# Substitutions at a nanobody interface with NusG

The starting design was a nanobody modelled against the bacterial transcription termination/antitermination protein NusG, with all three CDRs and part of its framework touching the target.

Starting nanobody: QVQLVESGGGLVQAGGSLRLSCAASGFTSSIYAMNWFRRAPGKEREFVAAIDLDDDDTFYTDSVQGRFTISRDHAKNTVSLQMNSLRPEDTAVYYCAADGLTGFRYHEYWGQGTRVTVSA

NusG sequence: MWYVIQVYTGKELEIAQQCRDRVADEGEDVFVPLAERWTKIRGERTLITSRLFPGYVFIETDKIEDFHKRLNRIYAMTKVLRTGDEMTPIQKEEEEYLRKLGGDEHVVRYSEGYIEGDKLVVTSGPLKDFEGNVKKVLRHKRLLVVEVPLLGRTVEVTVGMGVVERR

Predicted complex (target, then binder):
Amino acid sequence: MWYVIQVYTGKELEIAQQCRDRVADEGEDVFVPLAERWTKIRGERTLITSRLFPGYVFIETDKIEDFHKRLNRIYAMTKVLRTGDEMTPIQKEEEEYLRKLGGDEHVVRYSEGYIEGDKLVVTSGPLKDFEGNVKKVLRHKRLLVVEVPLLGRTVEVTVGMGVVERR
Amino acid sequence: QVQLVESGGGLVQAGGSLRLSCAASGFTSSIYAMNWFRRAPGKEREFVAAIDLDDDDTFYTDSVQGRFTISRDHAKNTVSLQMNSLRPEDTAVYYCAADGLTGFRYHEYWGQGTRVTVSA
Repeated sequence: MWYVIQVYTGKELEIAQQCRDRVADEGEDVFVPLAERWTKIRGERTLITSRLFPGYVFIETDKIEDFHKRLNRIYAMTKVLRTGDEMTPIQKEEEEYLRKLGGDEHVVRYSEGYIEGDKLVVTSGPLKDFEGNVKKVLRHKRLLVVEVPLLGRTVEVTVGMGVVERR
Repeated sequence: QVQLVESGGGLVQAGGSLRLSCAASGFTSSIYAMNWFRRAPGKEREFVAAIDLDDDDTFYTDSVQGRFTISRDHAKNTVSLQMNSLRPEDTAVYYCAADGLTGFRYHEYWGQGTRVTVSA
């Protein structure tokens, strides 16, 4: 089951690595979902990875109470998200959705597509068959804004897309 | 439908400035970005600048970076392009455009254009 730790934005990768080194037992996983996205570096358009959910670190475990106790080994703000007094996993449907987007590496890779008529058509990549979740097409930035389910609500995330030309 | 009306074009000497405006009306709730494009004589229409209507993030083509500024008036549904240090090669018809999504349908809306002429 997947649980979420809230951390200070910008500390996700550092805290995830500390958790893998000092907290996770065999068979547990700690990860930060990432997305490939376009940015400009020194005037050149460059594909980089960035955090899909800023401020969140994910834990795959069957023993969340034991994992939570071991978080005392981390000298940083870590808050396992709860419903009331209970540390709750993300919904099964949410986990399945995120597994399809990020694969085994938990990285939403770059997608390819075009616009035909009034429809975005994704021809390859993780957004294939998820066109209905697209909220914005940022064609000049080679980015999409996509809604994803998380923690019983929808959140907007930014993902990389190839040149979106009209056919 | 969304309707876009550009204004502010004209004749200016090289090194001068112009401010273009674009007013949006109609069913504007689905629009998430507004853009400026331009078409020089004998050339294809090219992207100039964009602004995201949710967070005001901006993006420019390289040839205008540092000279042109896109901005918007939150109260009036208008977008402006401040064009400084104009060059003869900036001569074109300038078009306002908007991007929208309604029920999984992607829409592009275009104005009729405003002419900018930069004399040497």

The site centred on a NusG strand and adjoining loop, K135 through K141. Binder CDR1 lay against the strand, CDR2 met target K136, H140 and K141, and CDR3 reached across to target D118 and R166. Numbering is sequential along each chain and follows no antibody scheme. All structures and effects here came from computational prediction of the interface, and none was measured.

## 1. Y106->F

In CDR3, Y106 rested against target I115 and V137 and shared a backbone hydrogen bond with target D118. Removing its hydroxyl raised predicted affinity, and this design became the parent sequence.

F106 kept the backbone bond and now lay along target V134, K135, K136 and V137, while binder E108 settled against target R166. The less polar ring probably fitted better along the strand.

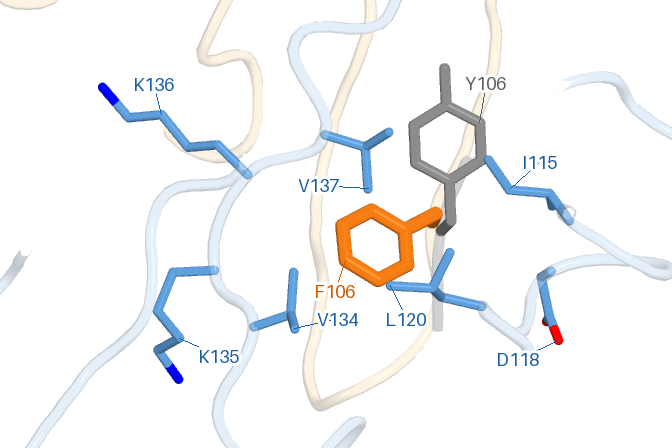
Y106->F with target I115, D118, L120 and V134 to V137, showing the old side chain in gray, the new one in orange and the target in blue. Throughout, dashed lines are the polar contacts of just the one model drawn; only those that persist from model to model count as bonds in the text.

## 2. E108->R

E108 in CDR3 formed salt bridges with target R139 and R166. With arginine here, predicted affinity was much lower, and the parent sequence was retained.

The binder could not be placed reliably, so there were no new contacts to read. A positive charge facing these arginines likely turned attraction into repulsion.

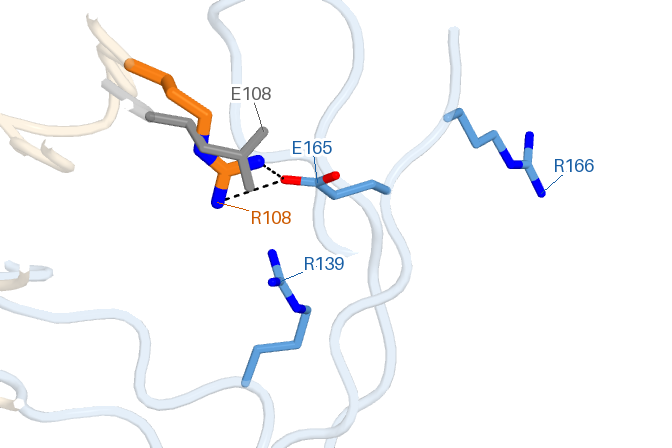
E108->R with target R139, E165 and R166.

## 3. D57->Y

The CDR2 residue D57 lay against target K141 and paired with its charge. Tyrosine lowered predicted affinity and was dropped.

The ring still touched the lysine, but the salt bridge was gone. Contact alone apparently could not replace a complementary charge.

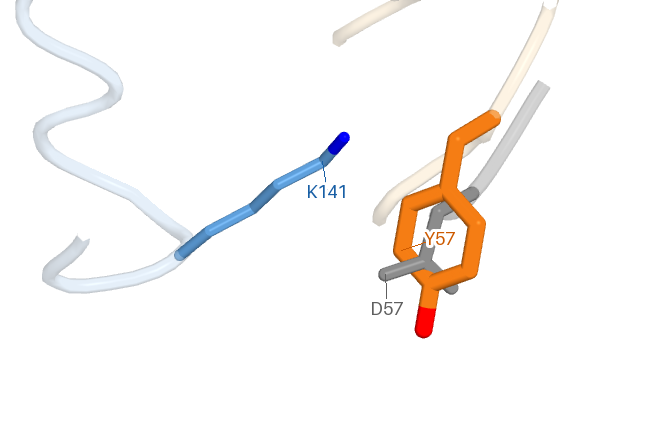
D57->Y beside target K141.

## 4. R105->H

In the parent sequence, R105 of CDR3 leaned on target D118 and made a salt bridge to it. Predicted affinity fell with histidine, so arginine stayed.

H105 still touched that aspartate and hydrogen-bonded to it, but a mostly neutral histidine probably offered less attraction. Nearby contacts also shifted, with binder F106 trading target V134 and K135 for I115.

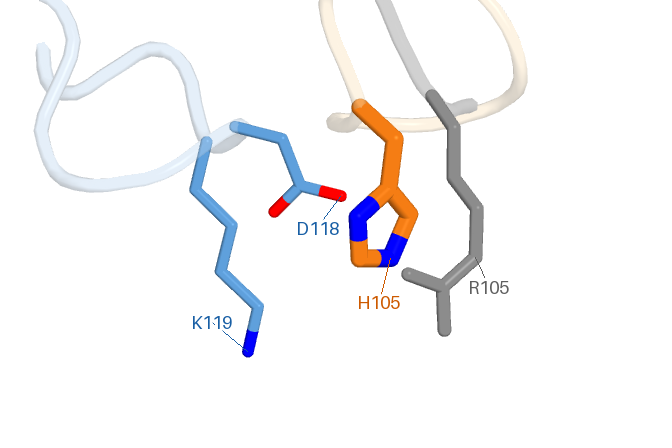
R105->H near target D118 and K119.

## 5. H107->V

H107 in CDR3 only grazed target D118 and R166. The valine design had higher predicted affinity and took over as the parent sequence.

V107 itself made little contact with target R166, but its neighbour F106 gained a backbone hydrogen bond with that arginine. Valine favors an extended backbone, so it may have helped indirectly by positioning the loop.

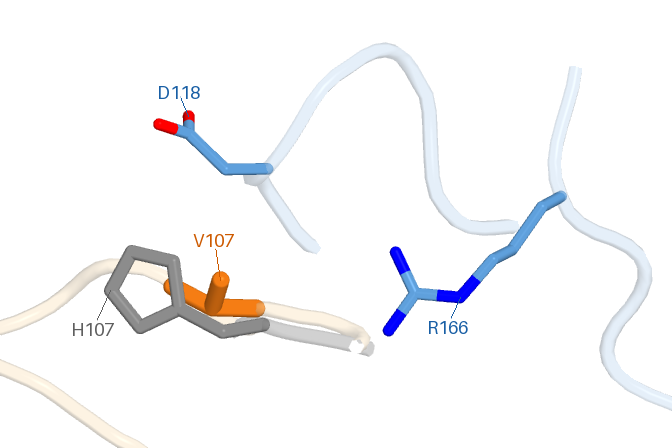
H107->V with target D118 and R166.

## 6. D54->W

D54 in CDR2 was salt-bridged to K136 on the target strand. Tryptophan brought a large drop in predicted affinity and was not carried forward.

No dependable binding arrangement emerged. Loss of the charge pair, the bulk of the indole ring, or both could have been responsible.

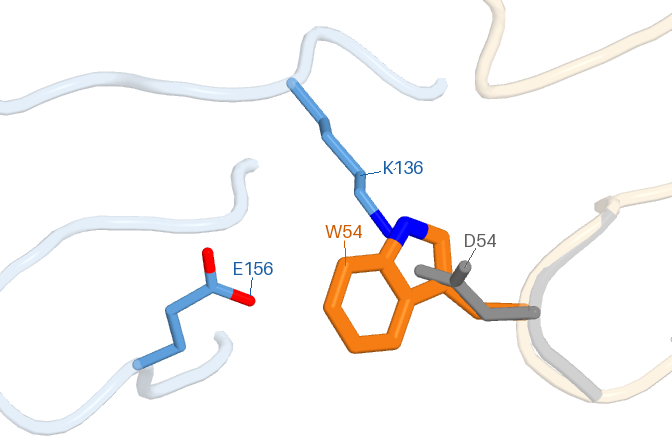
D54->W overlaid on the parent sequence's pose, with target K136 and E156.

## 7. G103->D

G103 sat in CDR3 without any consistent contact with NusG. Predicted affinity was essentially unchanged by aspartate, and the parent sequence kept its glycine.

D103 found no lasting partner either. An extra negative charge seemed to offer little at a position away from the target's basic side chains.

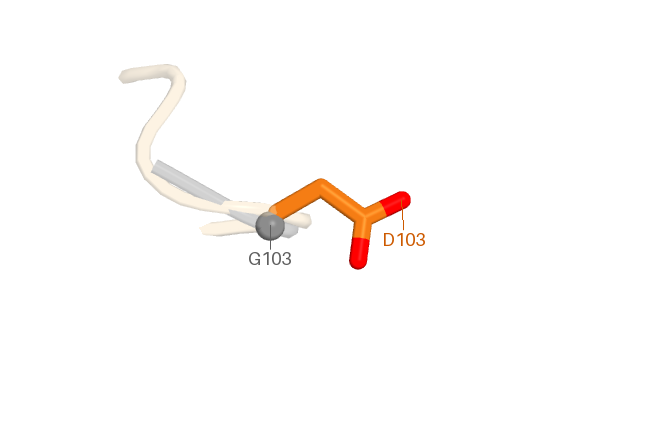
G103->D, with no target residue near enough to show.

## 8. V107->W

Binder V107 made only glancing contact with target R166. Enlarging it to tryptophan gave lower predicted affinity, so valine remained.

W107 added no useful contact, and the backbone hydrogen bond between binder F106 and target R166 disappeared. That bond was absent with both histidine and tryptophan, suggesting that compact, branched valine suited the local backbone better than either ring.

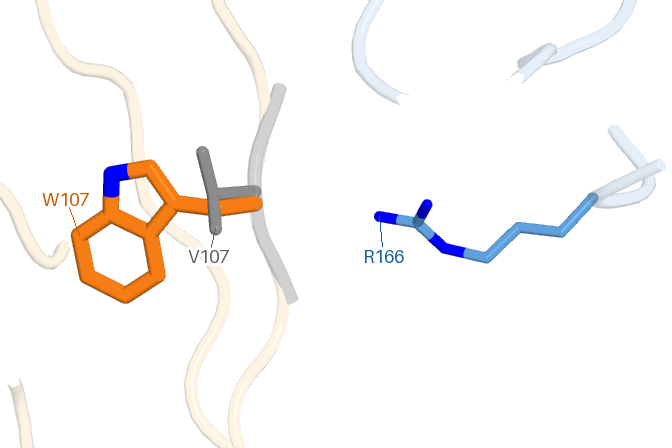
V107->W beside target R166.

## 9. R105->P

Binder R105 paired with target D118, right beside the backbone bond that binder F106 made to the same residue. Predicted affinity was far lower with proline, and the design was set aside.

The complex could not be modelled with confidence. Proline removes the charge and restricts the backbone, so it may have disturbed the neighbouring contacts as well as the salt bridge.

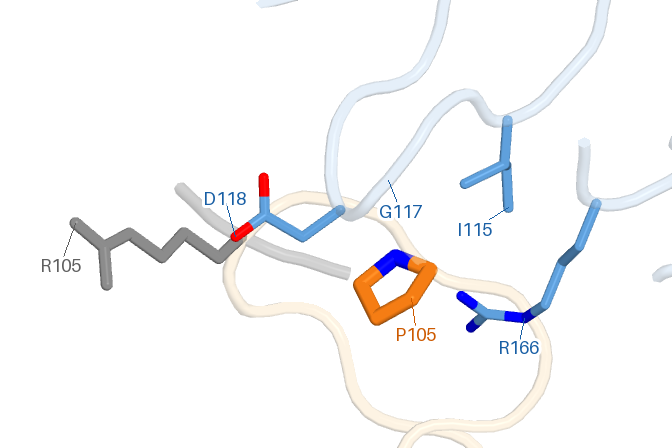
R105->P overlaid on the parent sequence's pose, with target I115, G117, D118 and R166.

## 10. A33->E

A33 in CDR1 had no persistent contact with the target. Glutamate gave higher predicted affinity and joined F106 and V107 in the parent sequence.

E33 only brushed target L138 and H140, so direct contacts did not explain the gain. Longer-range attraction to this basic stretch of NusG was one possibility.

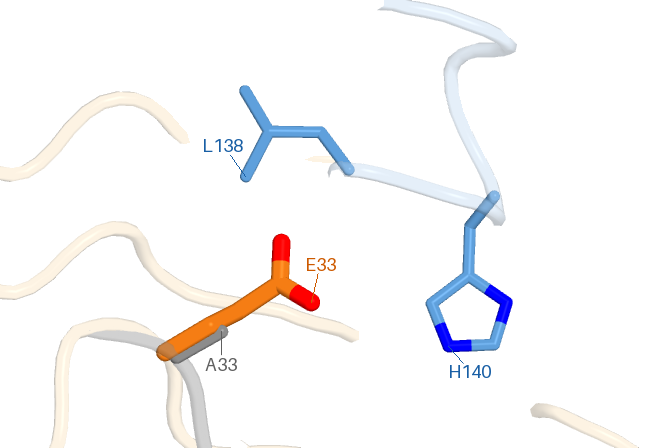
A33->E near target L138 and H140.

## 11. L101->N

L101 in CDR3 rested on target K135. Swapping in the similarly sized but polar asparagine reduced predicted affinity, and leucine was kept.

N101 merely skimmed target K135 and K136. Leucine probably made a better partner for the hydrocarbon part of the lysine. CDR2 pairings also changed, which complicated that reading: binder D52 switched from target K136 to K141, and binder D55 replaced D57 in bridging to target K141.

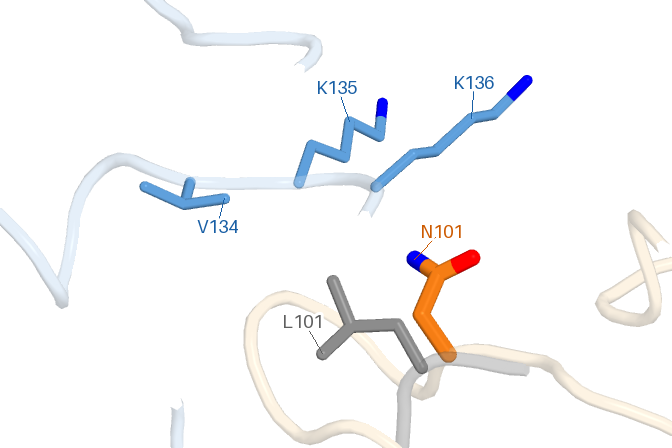
L101->N with target V134, K135 and K136.

## 12. R105->S

This substitution put a short polar side chain where binder R105 reached out to target D118. The result was lower predicted affinity, leaving the parent sequence as it was.

S105 scarcely reached the aspartate. Together with histidine and proline, serine pointed to a preference for a long, positively charged side chain here.

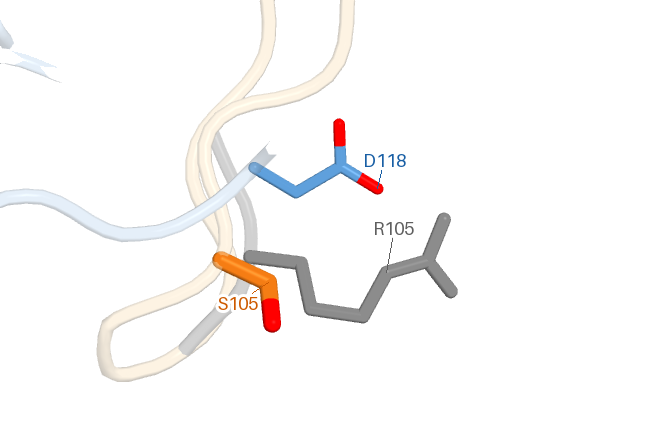
R105->S beside target D118.

## 13. D99->L

D99 in CDR3 formed a salt bridge with target R139. Predicted affinity declined with leucine, which was not retained.

L99 had no regular target partner. Among other shifts, the salt bridges from binder D52 to target K136 and from binder D62 to target K40 were lost. The missing charge at position 99 was the simplest explanation, though these wider changes may have contributed.

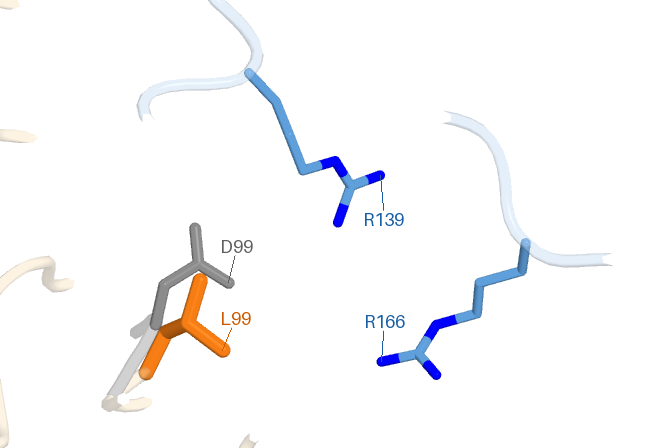
D99->L with target R139 and R166.

## 14. F59->Y

The ring of F59 in CDR2 sat against target K40, H140 and K141. Adding a hydroxyl left predicted affinity about level, and phenylalanine stayed in the parent sequence.

Y59 preserved the ring contacts and added hydrogen bonds to target K40, R45 and the backbone of H140. Such bonds compete with bonds to water, which may be why they brought no clear benefit.

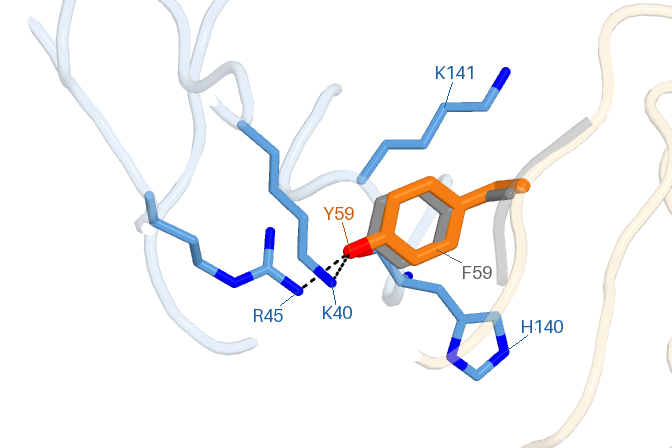
F59->Y with target K40, R45, H140 and K141.

## 15. Y32->A

Y32 in CDR1 lay across target K136 and L138 and hydrogen-bonded to the backbone of target V137. Trimming it to alanine lowered predicted affinity sharply, so tyrosine was kept.

A32 touched only target K136. Other contacts rearranged too: binder F106 lost target V134 and K135, and binder F37 lost target H140. Tyrosine likely anchored the binder on the strand, although this design could not separate the role of its ring from that of its hydroxyl.

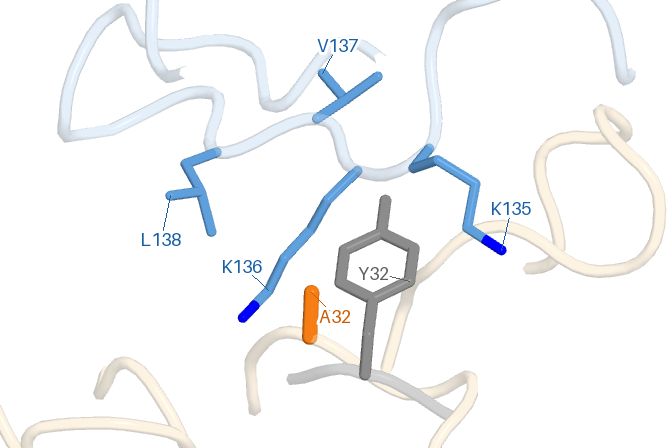
Y32->A with target K135, K136, V137 and L138.

## The final design and what the target favored

The best design came from step 10 and carried A33->E/Y106->F/H107->V. Its predicted affinity was much higher than that of the starting design, and its interface was modelled with moderate confidence.

Final nanobody: QVQLVESGGGLVQAGGSLRLSCAASGFTSSIYEMNWFRRAPGKEREFVAAIDLDDDDTFYTDSVQGRFTISRDHAKNTVSLQMNSLRPEDTAVYYCAADGLTGFRFVEYWGQGTRVTVSA

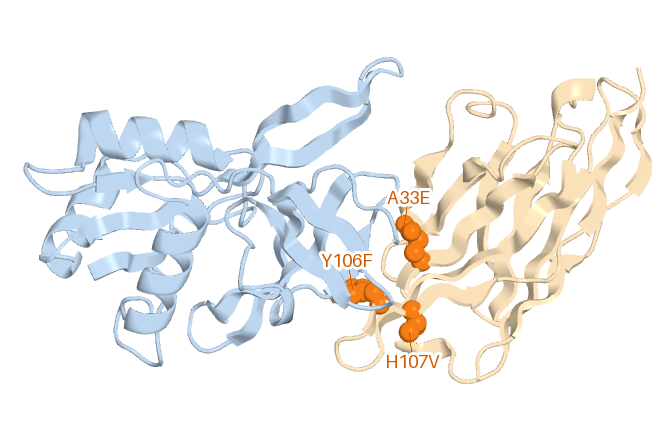
The whole final complex, with NusG in pale blue, the nanobody in pale orange and the side chains from A33->E/Y106->F/H107->V as orange spheres.

The predictions favored charges matched to specific partners on this largely basic site. Binder D54 faced target K136, binder D57 faced target K141, and binder D99 and E108 served target R139, with E108 also reaching target R166. The acidic target D118 was best met by arginine at binder position 105. Glutamate at binder position 33 helped for less certain reasons.

Along the target strand, the preferred binder residues were tyrosine at 32, leucine at 101 and phenylalanine at 106, supported by a compact valine at 107. Either phenylalanine or tyrosine served at 59.

The predictions argued against removing or reversing the paired charges, shrinking binder Y32 to alanine, making position 101 polar, or placing proline at 105 or a bulky ring at 107.